# Swaps at the interface of a nanobody and a Verrucomicrobiota globin

The target was a globin from Verrucomicrobiota.

Target sequence: MTFGEPALRCRVDLQTTTDSLFERLGGRPQLMRLLRHFYADVRQHQEIGPIFAAQISDWPAHLEKIGNFWSNVTGGPMRYDGPMPQRHFPLGLEPRHFEAWLDLWRRNCRIYLAPGEADEMIAAAEAIGERLRWLIGRNQAAGA

Starting nanobody, numbered sequentially: EVQLVESGGGLVQAGGSLRLSCVASGINIEHHLLAWYRQPPGNERDWVATIINEFTFYADSVKGRFTVSRDNAKNTLYLQMNSLEPEDTATYYCWDVRSKIWGQGTLVTVSS

Structure prediction before any mutation:
């Protein structure tokens, strides 16, 4: 046992932590790594890729805004200086497109995050996606 | 060992209010993603609300009527339910995503 090692092994824990989800992910660098990989998959997806491409022209800027959103949600630095566009529902999204989006998110979280943190990031996206899926379903029922 | 214990359920008239509590042990709720689910009689569990950090998310069926919150000092998650409807009748469960632990549930019955 050596002095100066990180405190990760010095504590008897009840599976509690003082670190936010943002810190447990590995901070901004790891969040952005996840987002770059995830949106690379989104952009290559046969059905949803074109929908996103039609609405996003500056991917680096878009990814920074998405990173700011997730940083805020996960307890990271407050870099958001305006409202997240609440109407970034591509009007062309259907429920099956959302399932594809969530599947890509789940896969990327499981590849790039530790299991516990992956589960939390997946659940967060599912909560956000449930609102979006519900709104899409209401629009289809009302506008069909 | 993670434990979640719900309380505050009961019989209430339509239009009424209840506040559910979920007391946690073995985790620090401030740093965990927590959710409320409900299981109506004879049906599957439905998502109700999620809190992560300072952000809250709601199923549209309860938005504007229900509020999720927490008290970090008491390690307790709350669900304030207002303007209750008979369709809100269910057993309500607290869920910790990371540990995958459910509470035992608390029954809410809304009479017309």
């Amino acid at each position: 046992m050596t002095f100066g090692e990180p405190a990760l092994r010095c504590r008897v824990d009840l599976q509690t932590t003082t670190d936010s989800l943002f810190e447990r992910l590995g901070g901004r660098p790891q969040l952005m790594r996840l987002l770059r990989h995830f949106y690379a998959d989104v952009r290559q997806h046969q059905e949803i890729g074109p929908i996103f491409a039609a609405q996003i022209s500056d991917w680096p800027a878009h990814l920074e805004k998405i990173g700011n959103f997730w940083s805020n949600v996960t307890g990271g630095p407050m870099r958001y200086d305006g409202p997240m566009p609440q109407r970034h529902f591509p009007l062309g999204l259907e429920p099956r497109h959302f399932e594809a989006w969530l599947d890509l998110w789940r896969r990327n979280c499981r590849i790039y995050l530790a299991p516990g943190e992956a589960d939390e990031m997946i659940a967060a996206a599912e909560a956000i996606g449930e609102r979006l899926r519900w709104l899409i379903g209401r629009n289809q029922a009302a506008g069909a | 060992e993670v434990q979640l214990v719900e309380s505050g359920g009961g019989l209430v008239q339509a239009g009424g209010s209840l506040r559910l509590s979920c007391v946690a042990s073995g985790i620090n709720i401030e740093h965990h993603l927590l959710a409320w689910y409900r299981q109506p009689p004879g049906n599957e569990r439905d998502w109700v609300a999620t809190i992560i950090n300072e952000f809250t998310f709601y199923a549209d069926s309860v938005k504007g009527r229900f509020t999720v919150s927490r008290d970090n000092a008491k390690n307790t998650l709350y669900l304030q339910m207002n303007s209750l409807e008979p369709e809100d009748t269910a057993t309500y469960y607290c869920w910790d995503v990371r540990s995958k632990i459910w509470g035992q549930g608390t029954l809410v019955t809304v009479s017309s």

All structures and outcomes were predicted by a model, and none was measured in the laboratory.

## The CDR1 and CDR3 loops

Variant 1 combined L33G, V97S and R98H. Binder Leu33 and Val97 had rested on the target helix around Glu120 and Ala123, while binder Arg98 formed salt bridges with target Glu117 and Glu120. The variant was predicted to bind far worse than the start. No reliable pose emerged, possibly because nonpolar contact and charge pairing were removed together.

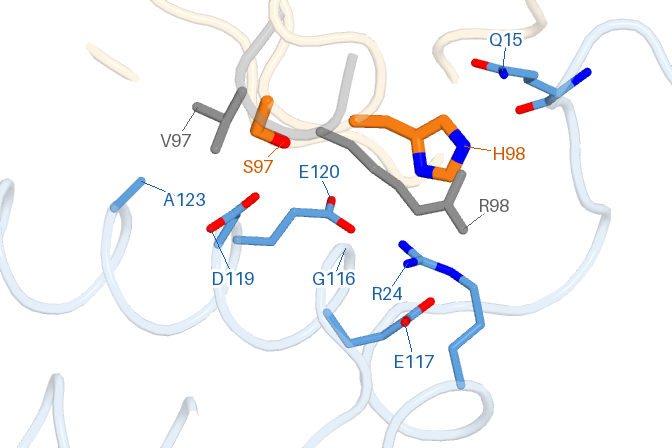
R98H and V97S overlaid on the earlier pose near target Glu117, Glu120 and Ala123, with old side chains gray, new ones orange and target residues blue. Here and below, any dashes link polar atoms that lie close in one sampled model; a bond that most other predictions lack is treated as absent in the text.

Variant 2 carried H31G alone. Binder His31 had lain against target Thr17 and Thr18, with a backbone hydrogen bond to target Arg24. The swap was predicted to impair binding severely. The nanobody could not be placed confidently, perhaps because glycine gave up the ring's contacts and loosened the loop.

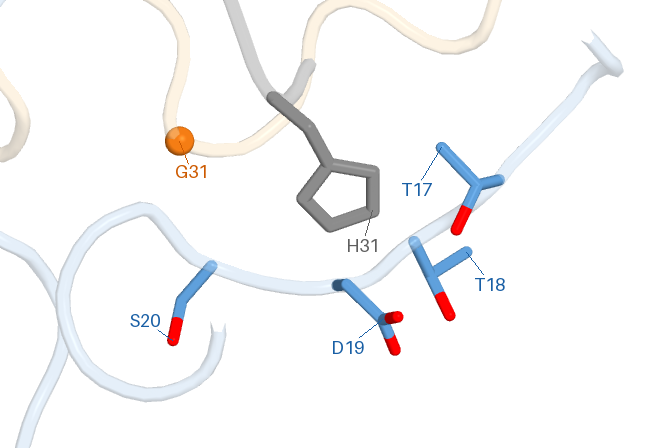
H31G beside target Thr17 and Thr18.

Variant 3 joined H31G to E30G and H32R. On either side of binder His31, Glu30 had made no lasting contact and His32 had only grazed target Glu120. This variant was predicted to bind better and became the running best. Binder Gly31 kept the bond to target Arg24, and binder Arg32 and Asn28 gained hydrogen bonds to the backbone of target Gln15, although binder Asp60 lost its salt bridge to target Arg131. The accompanying swaps evidently offset H31G, plausibly through arginine's reach, but neither was tested alone.

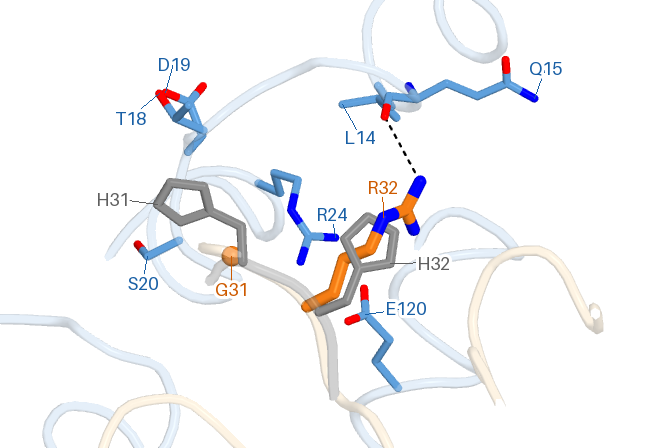
H31G and H32R near target Gln15, Thr18 and Arg24.

Variant 4 introduced V97A, where the binder's valine had touched target Asp119, Glu120 and Ala123. The swap was predicted to improve binding and was carried forward. Binder Ala97 touched only target Glu120, but binder Trp95 now met target Ala123, and binder Asn53 moved its hydrogen bonding from the backbone of target Asn72 to that of Val73 and Thr74. The smaller side chain may have let the nanobody settle more snugly.

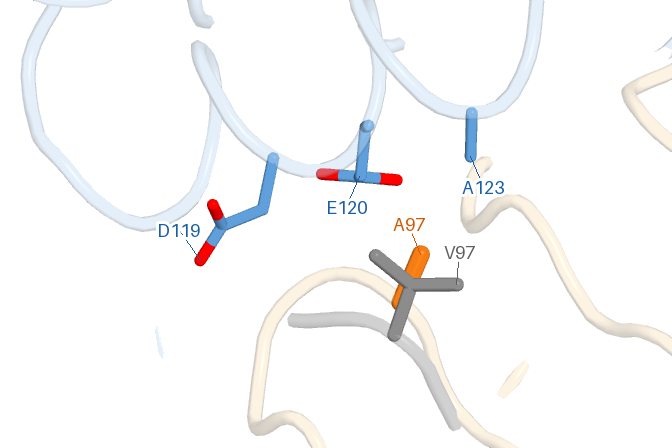
V97A against target Asp119, Glu120 and Ala123.

Variant 5 made the swap K100R at a binder lysine that had formed a salt bridge with target Asp119. Predicted binding was essentially unchanged, and lysine stayed. Arginine preserved the bridge, suggesting that either positive side chain could serve.

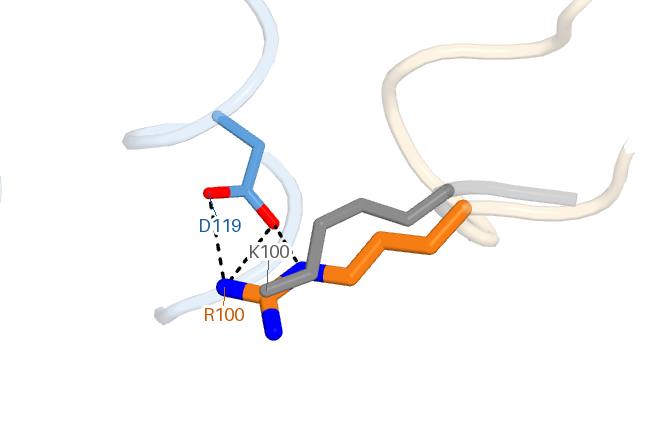
K100R beside target Asp119.

Variant 6 carried R98N. Binder Arg98 had contacted target Leu14, Gly116 and Glu120 and paired with Glu117, despite lying near the target's positive Arg24. By the model, the variant was far less likely to bind. It had no dependable pose, probably because short, neutral asparagine could replace neither the reach nor the charge of arginine.

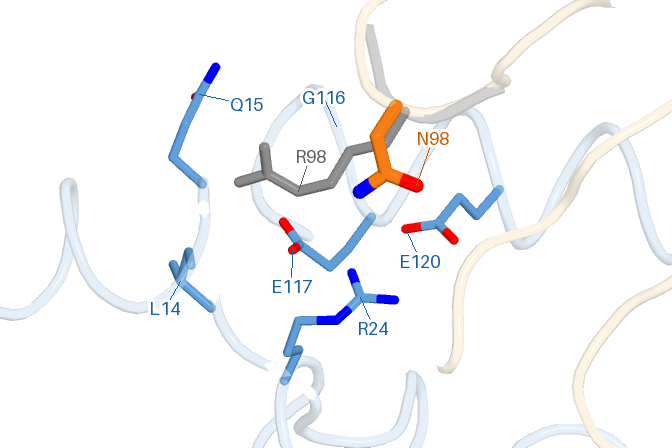
R98N overlaid on the earlier pose near target Leu14, Glu117 and Glu120.

Variant 7 introduced G30K, where the binder's glycine had only brushed target Thr17, Thr18 and Asp19. It was predicted to bind about equally well and was not kept. Lysine leaned on target Thr18, apparently a peripheral contact of little value.

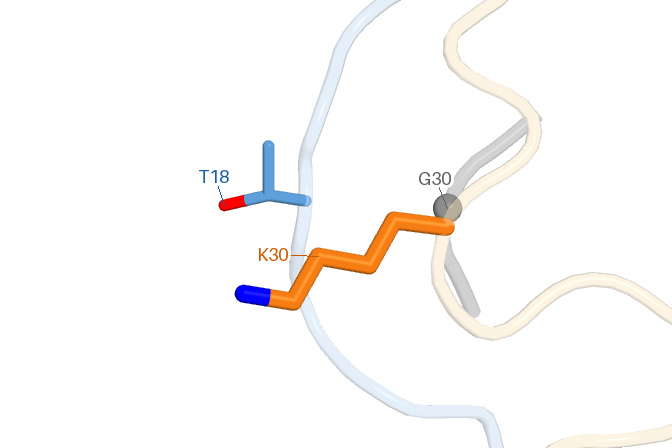
G30K beside target Thr18.

## CDR2 and the other binding loops

Variant 8 combined I52S, N53Y and A97W. Binder Ile52 had skimmed target Leu21, Val73 and Thr74, binder Asn53 had bonded to the backbone of the latter two, and binder Ala97 had touched target Glu120. Predicted binding was much worse, and no trustworthy pose remained. Tryptophan may have crowded the helix, though disruption of CDR2 could also explain the result.

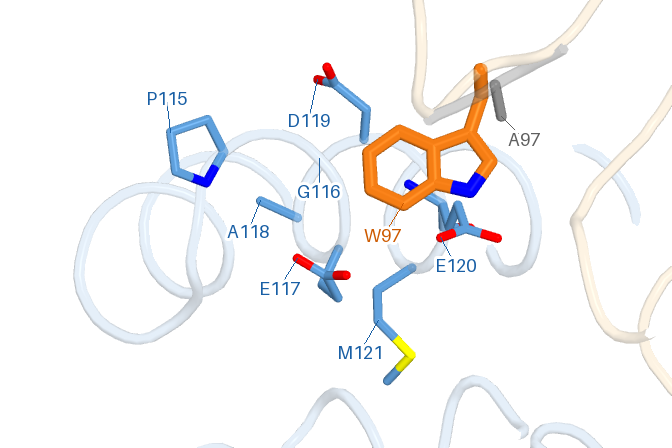
A97W overlaid on the earlier pose near target Gly116, Asp119 and Glu120.

Variant 9 carried L33F. Binder Leu33 had nestled against target Glu120, Ala123 and Ala124, with a backbone hydrogen bond to Glu120. The swap was predicted to impair binding greatly. Placement became uncertain, suggesting that a rigid aromatic ring fitted this alanine-lined surface poorly despite being hydrophobic.

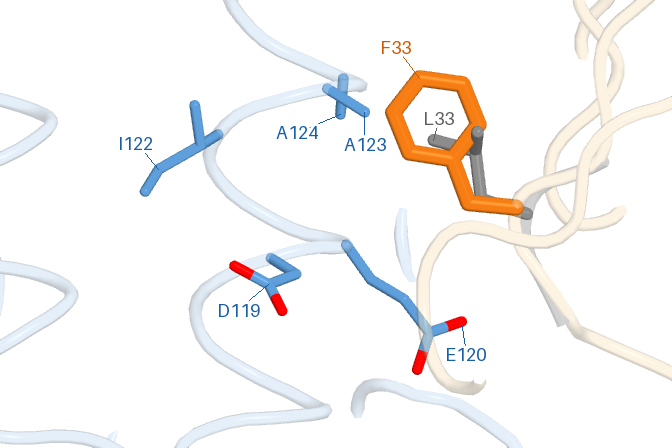
L33F overlaid on the earlier pose against target Glu120, Ala123 and Ala124.

Variant 10 brought together G31S, R32K and F55Y. Binder Gly31 and Arg32 had bonded to target Arg24 and Gln15, respectively, and binder Phe55 had lain on target Asn72 and Val73. The model rated binding far less likely and gave no reliable pose. Lysine's shorter reach or tyrosine's added hydroxyl might have contributed, but the effects were not separated.

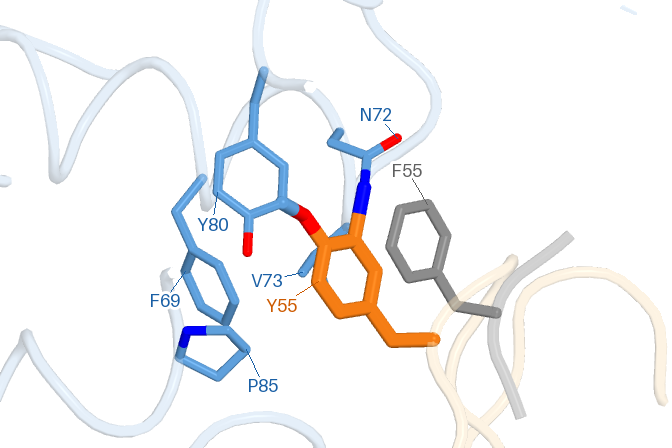
F55Y near target Phe69, Asn72 and Val73.

Variant 11 combined F55L, A97V and K100G. Binder Phe55 had contacted target Asn72 and Val73, while binder Ala97 and Lys100 had met target Glu120 and Asp119, respectively. It was predicted to bind much worse. In a shifted pose, binder Leu55 touched only target Val73, valine regained its earlier contacts, and glycine offered no salt bridge. Binder Arg32 and Asn53 also lost their hydrogen bonds, so the cost seemed spread across the interface.

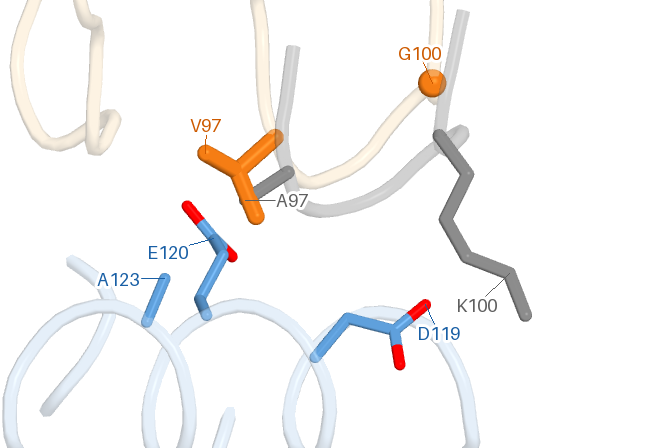
A97V and K100G near target Asp119, Glu120 and Ala123.

Variant 12 carried G31D, T50Q and A97V, at binder positions that had contacted target Arg24, Ala127 and Glu120, respectively. Together the swaps were predicted to impair binding severely, leaving no credible pose. Valine had already proved less favorable than alanine, while aspartate may have repelled target Asp19 and glutamine may have crowded target Ala127.

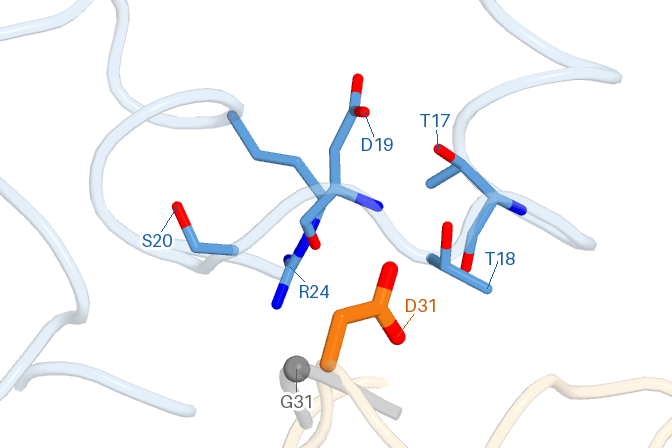
G31D overlaid on the earlier pose near target Thr18, Asp19 and Arg24.

## Around target Arg24 and Glu120

Variant 13 introduced G31R, where the binder's glycine had made a backbone hydrogen bond to target Arg24. Predicted binding held level, and the running best stood. Arginine kept that bond, touched target Thr18 and Asp19, and bonded to the Thr18 backbone. There was evidently room for it, but the contacts did not explain the lack of gain.

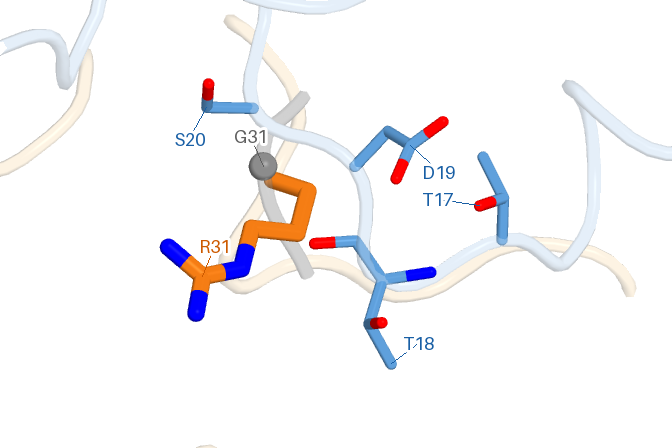
G31R beside target Thr18 and Asp19.

Variant 14 tested R32K alone, at the binder arginine that had bonded to the backbone of target Gln15. It was predicted to bind far worse. Lysine bonded instead to the backbone of target Thr17 and lay against target Arg24, while binder Asn53 lost its hydrogen bonds. Positive charge alone thus seemed insufficient, with arginine's length and hydrogen-bonding geometry the likely difference.

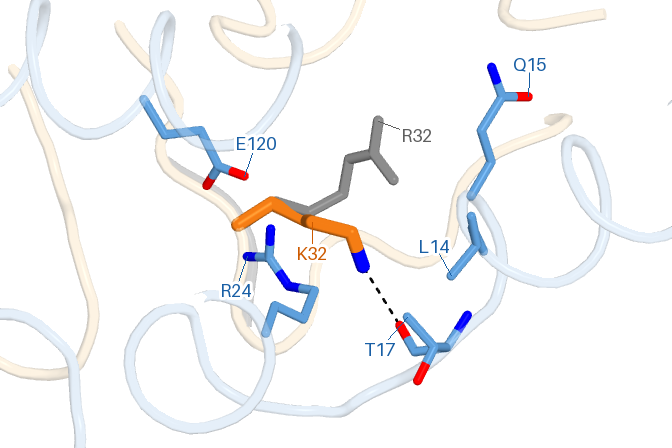
R32K near target Gln15, Thr17 and Arg24.

Variant 15 combined F55I, R98M and K100H. Binder Phe55 had rested on target Asn72 and Val73, and binder Arg98 and Lys100 had paired with target Glu117 and Asp119. Binding was much less likely, by the model. The pose moved, with isoleucine scarcely reaching the target, methionine touching target Gly116 and Glu120, and histidine hydrogen bonding to target Asp119. Losing both salt bridges was a plausible cause, though no swap was isolated.

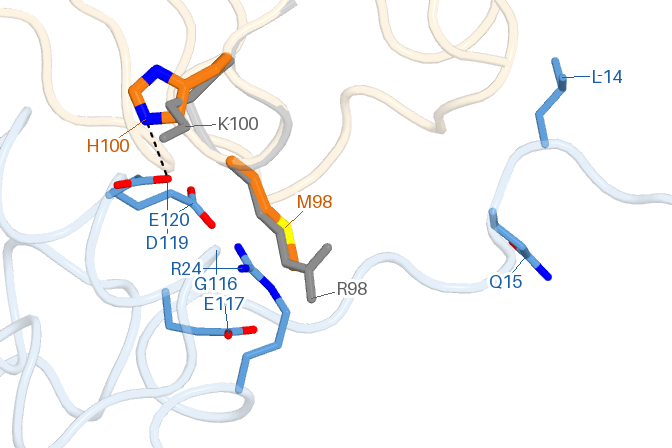
R98M and K100H near target Glu117, Asp119 and Glu120.

Variant 16 carried L33M, replacing the binder leucine that had sat on target Glu120, Ala123 and Ala124. This swap was predicted to impair binding sharply, and the pose became unreliable. Together with L33F, it suggested that leucine's compact, branched shape mattered beyond its hydrophobicity.

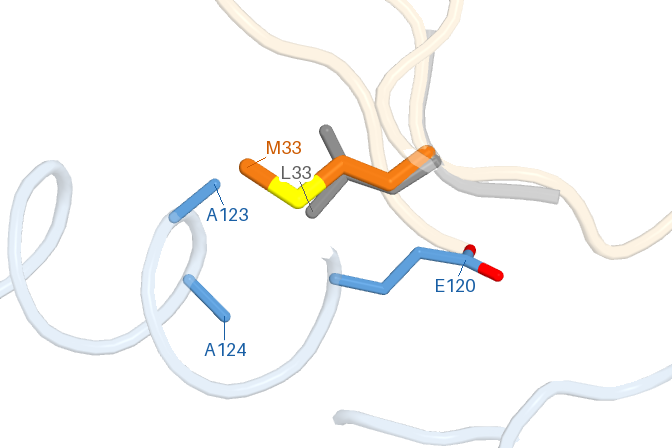
L33M against target Glu120, Ala123 and Ala124.

Variant 17 combined G31N, R32H and L33Q, at binder residues that had hydrogen bonded to target Arg24, Gln15 and Glu120, respectively. It was predicted to bind far worse and could not be positioned with confidence. Single swaps had shown binder positions 32 and 33 to be sensitive, so either the shorter histidine or the polar glutamine might have been enough.

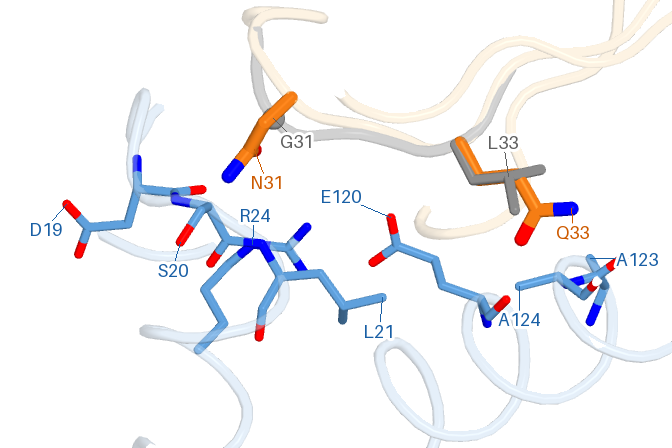
L33Q and G31N overlaid on the earlier pose near target Arg24, Glu120 and Ala124.

## CDR2 beside target Ala127

Variant 18 introduced F57L, where the binder's phenylalanine had covered target Ala127 and Ile128. It was about as likely to bind, by the model, and was not adopted. Leucine kept both contacts and reached target Arg131. Elsewhere, binder Arg98 gained a salt bridge to target Glu120, while binder Arg32 and Asn53 each lost a hydrogen bond. An aromatic ring appeared unnecessary here.

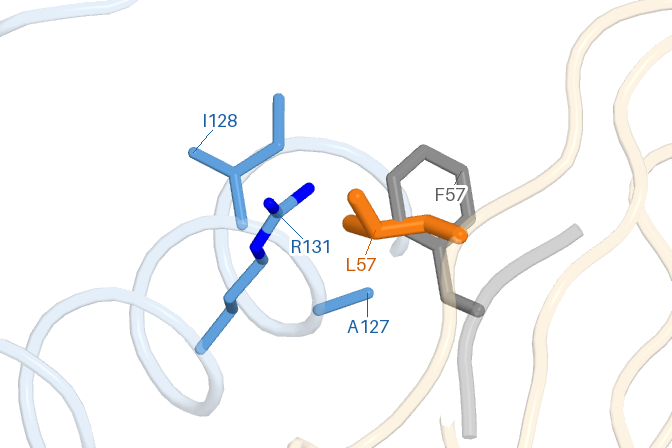
F57L against target Ala127, Ile128 and Arg131.

## The whole interface

The overall best was variant 4, which carried E30G, H31G, H32R and V97A and was predicted to bind far better than the start.

Final nanobody: EVQLVESGGGLVQAGGSLRLSCVASGINIGGRLLAWYRQPPGNERDWVATIINEFTFYADSVKGRFTVSRDNAKNTLYLQMNSLEPEDTATYYCWDARSKIWGQGTLVTVSS

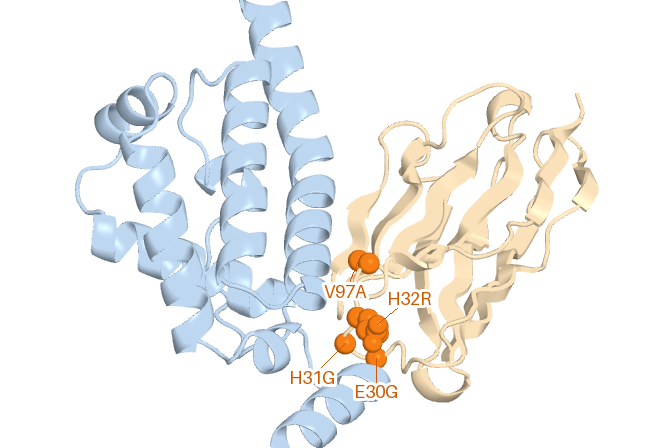
The final complex, with the target pale blue, the binder pale orange and side chains that differ from the start as orange spheres.

The predictions favored a close fit to the target helix around Glu120, Ala123 and Ala124, with leucine at binder position 33 and a small alanine at 97. They also favored positive side chains facing the target's acidic Glu117 and Asp119: arginine at binder position 98, and lysine or arginine at 100. Binder Arg32 reached the target backbone at Gln15. Binder Asn53 and Phe55 held the region around target Val73, although neither was swapped alone.

Binder positions 30, 31 and 57 were more forgiving, accepting lysine, arginine and leucine, respectively. The predictions argued against glycine at 31 without the neighboring swaps, a short neutral residue at 98, and even seemingly conservative replacements for binder Arg32 or Leu33.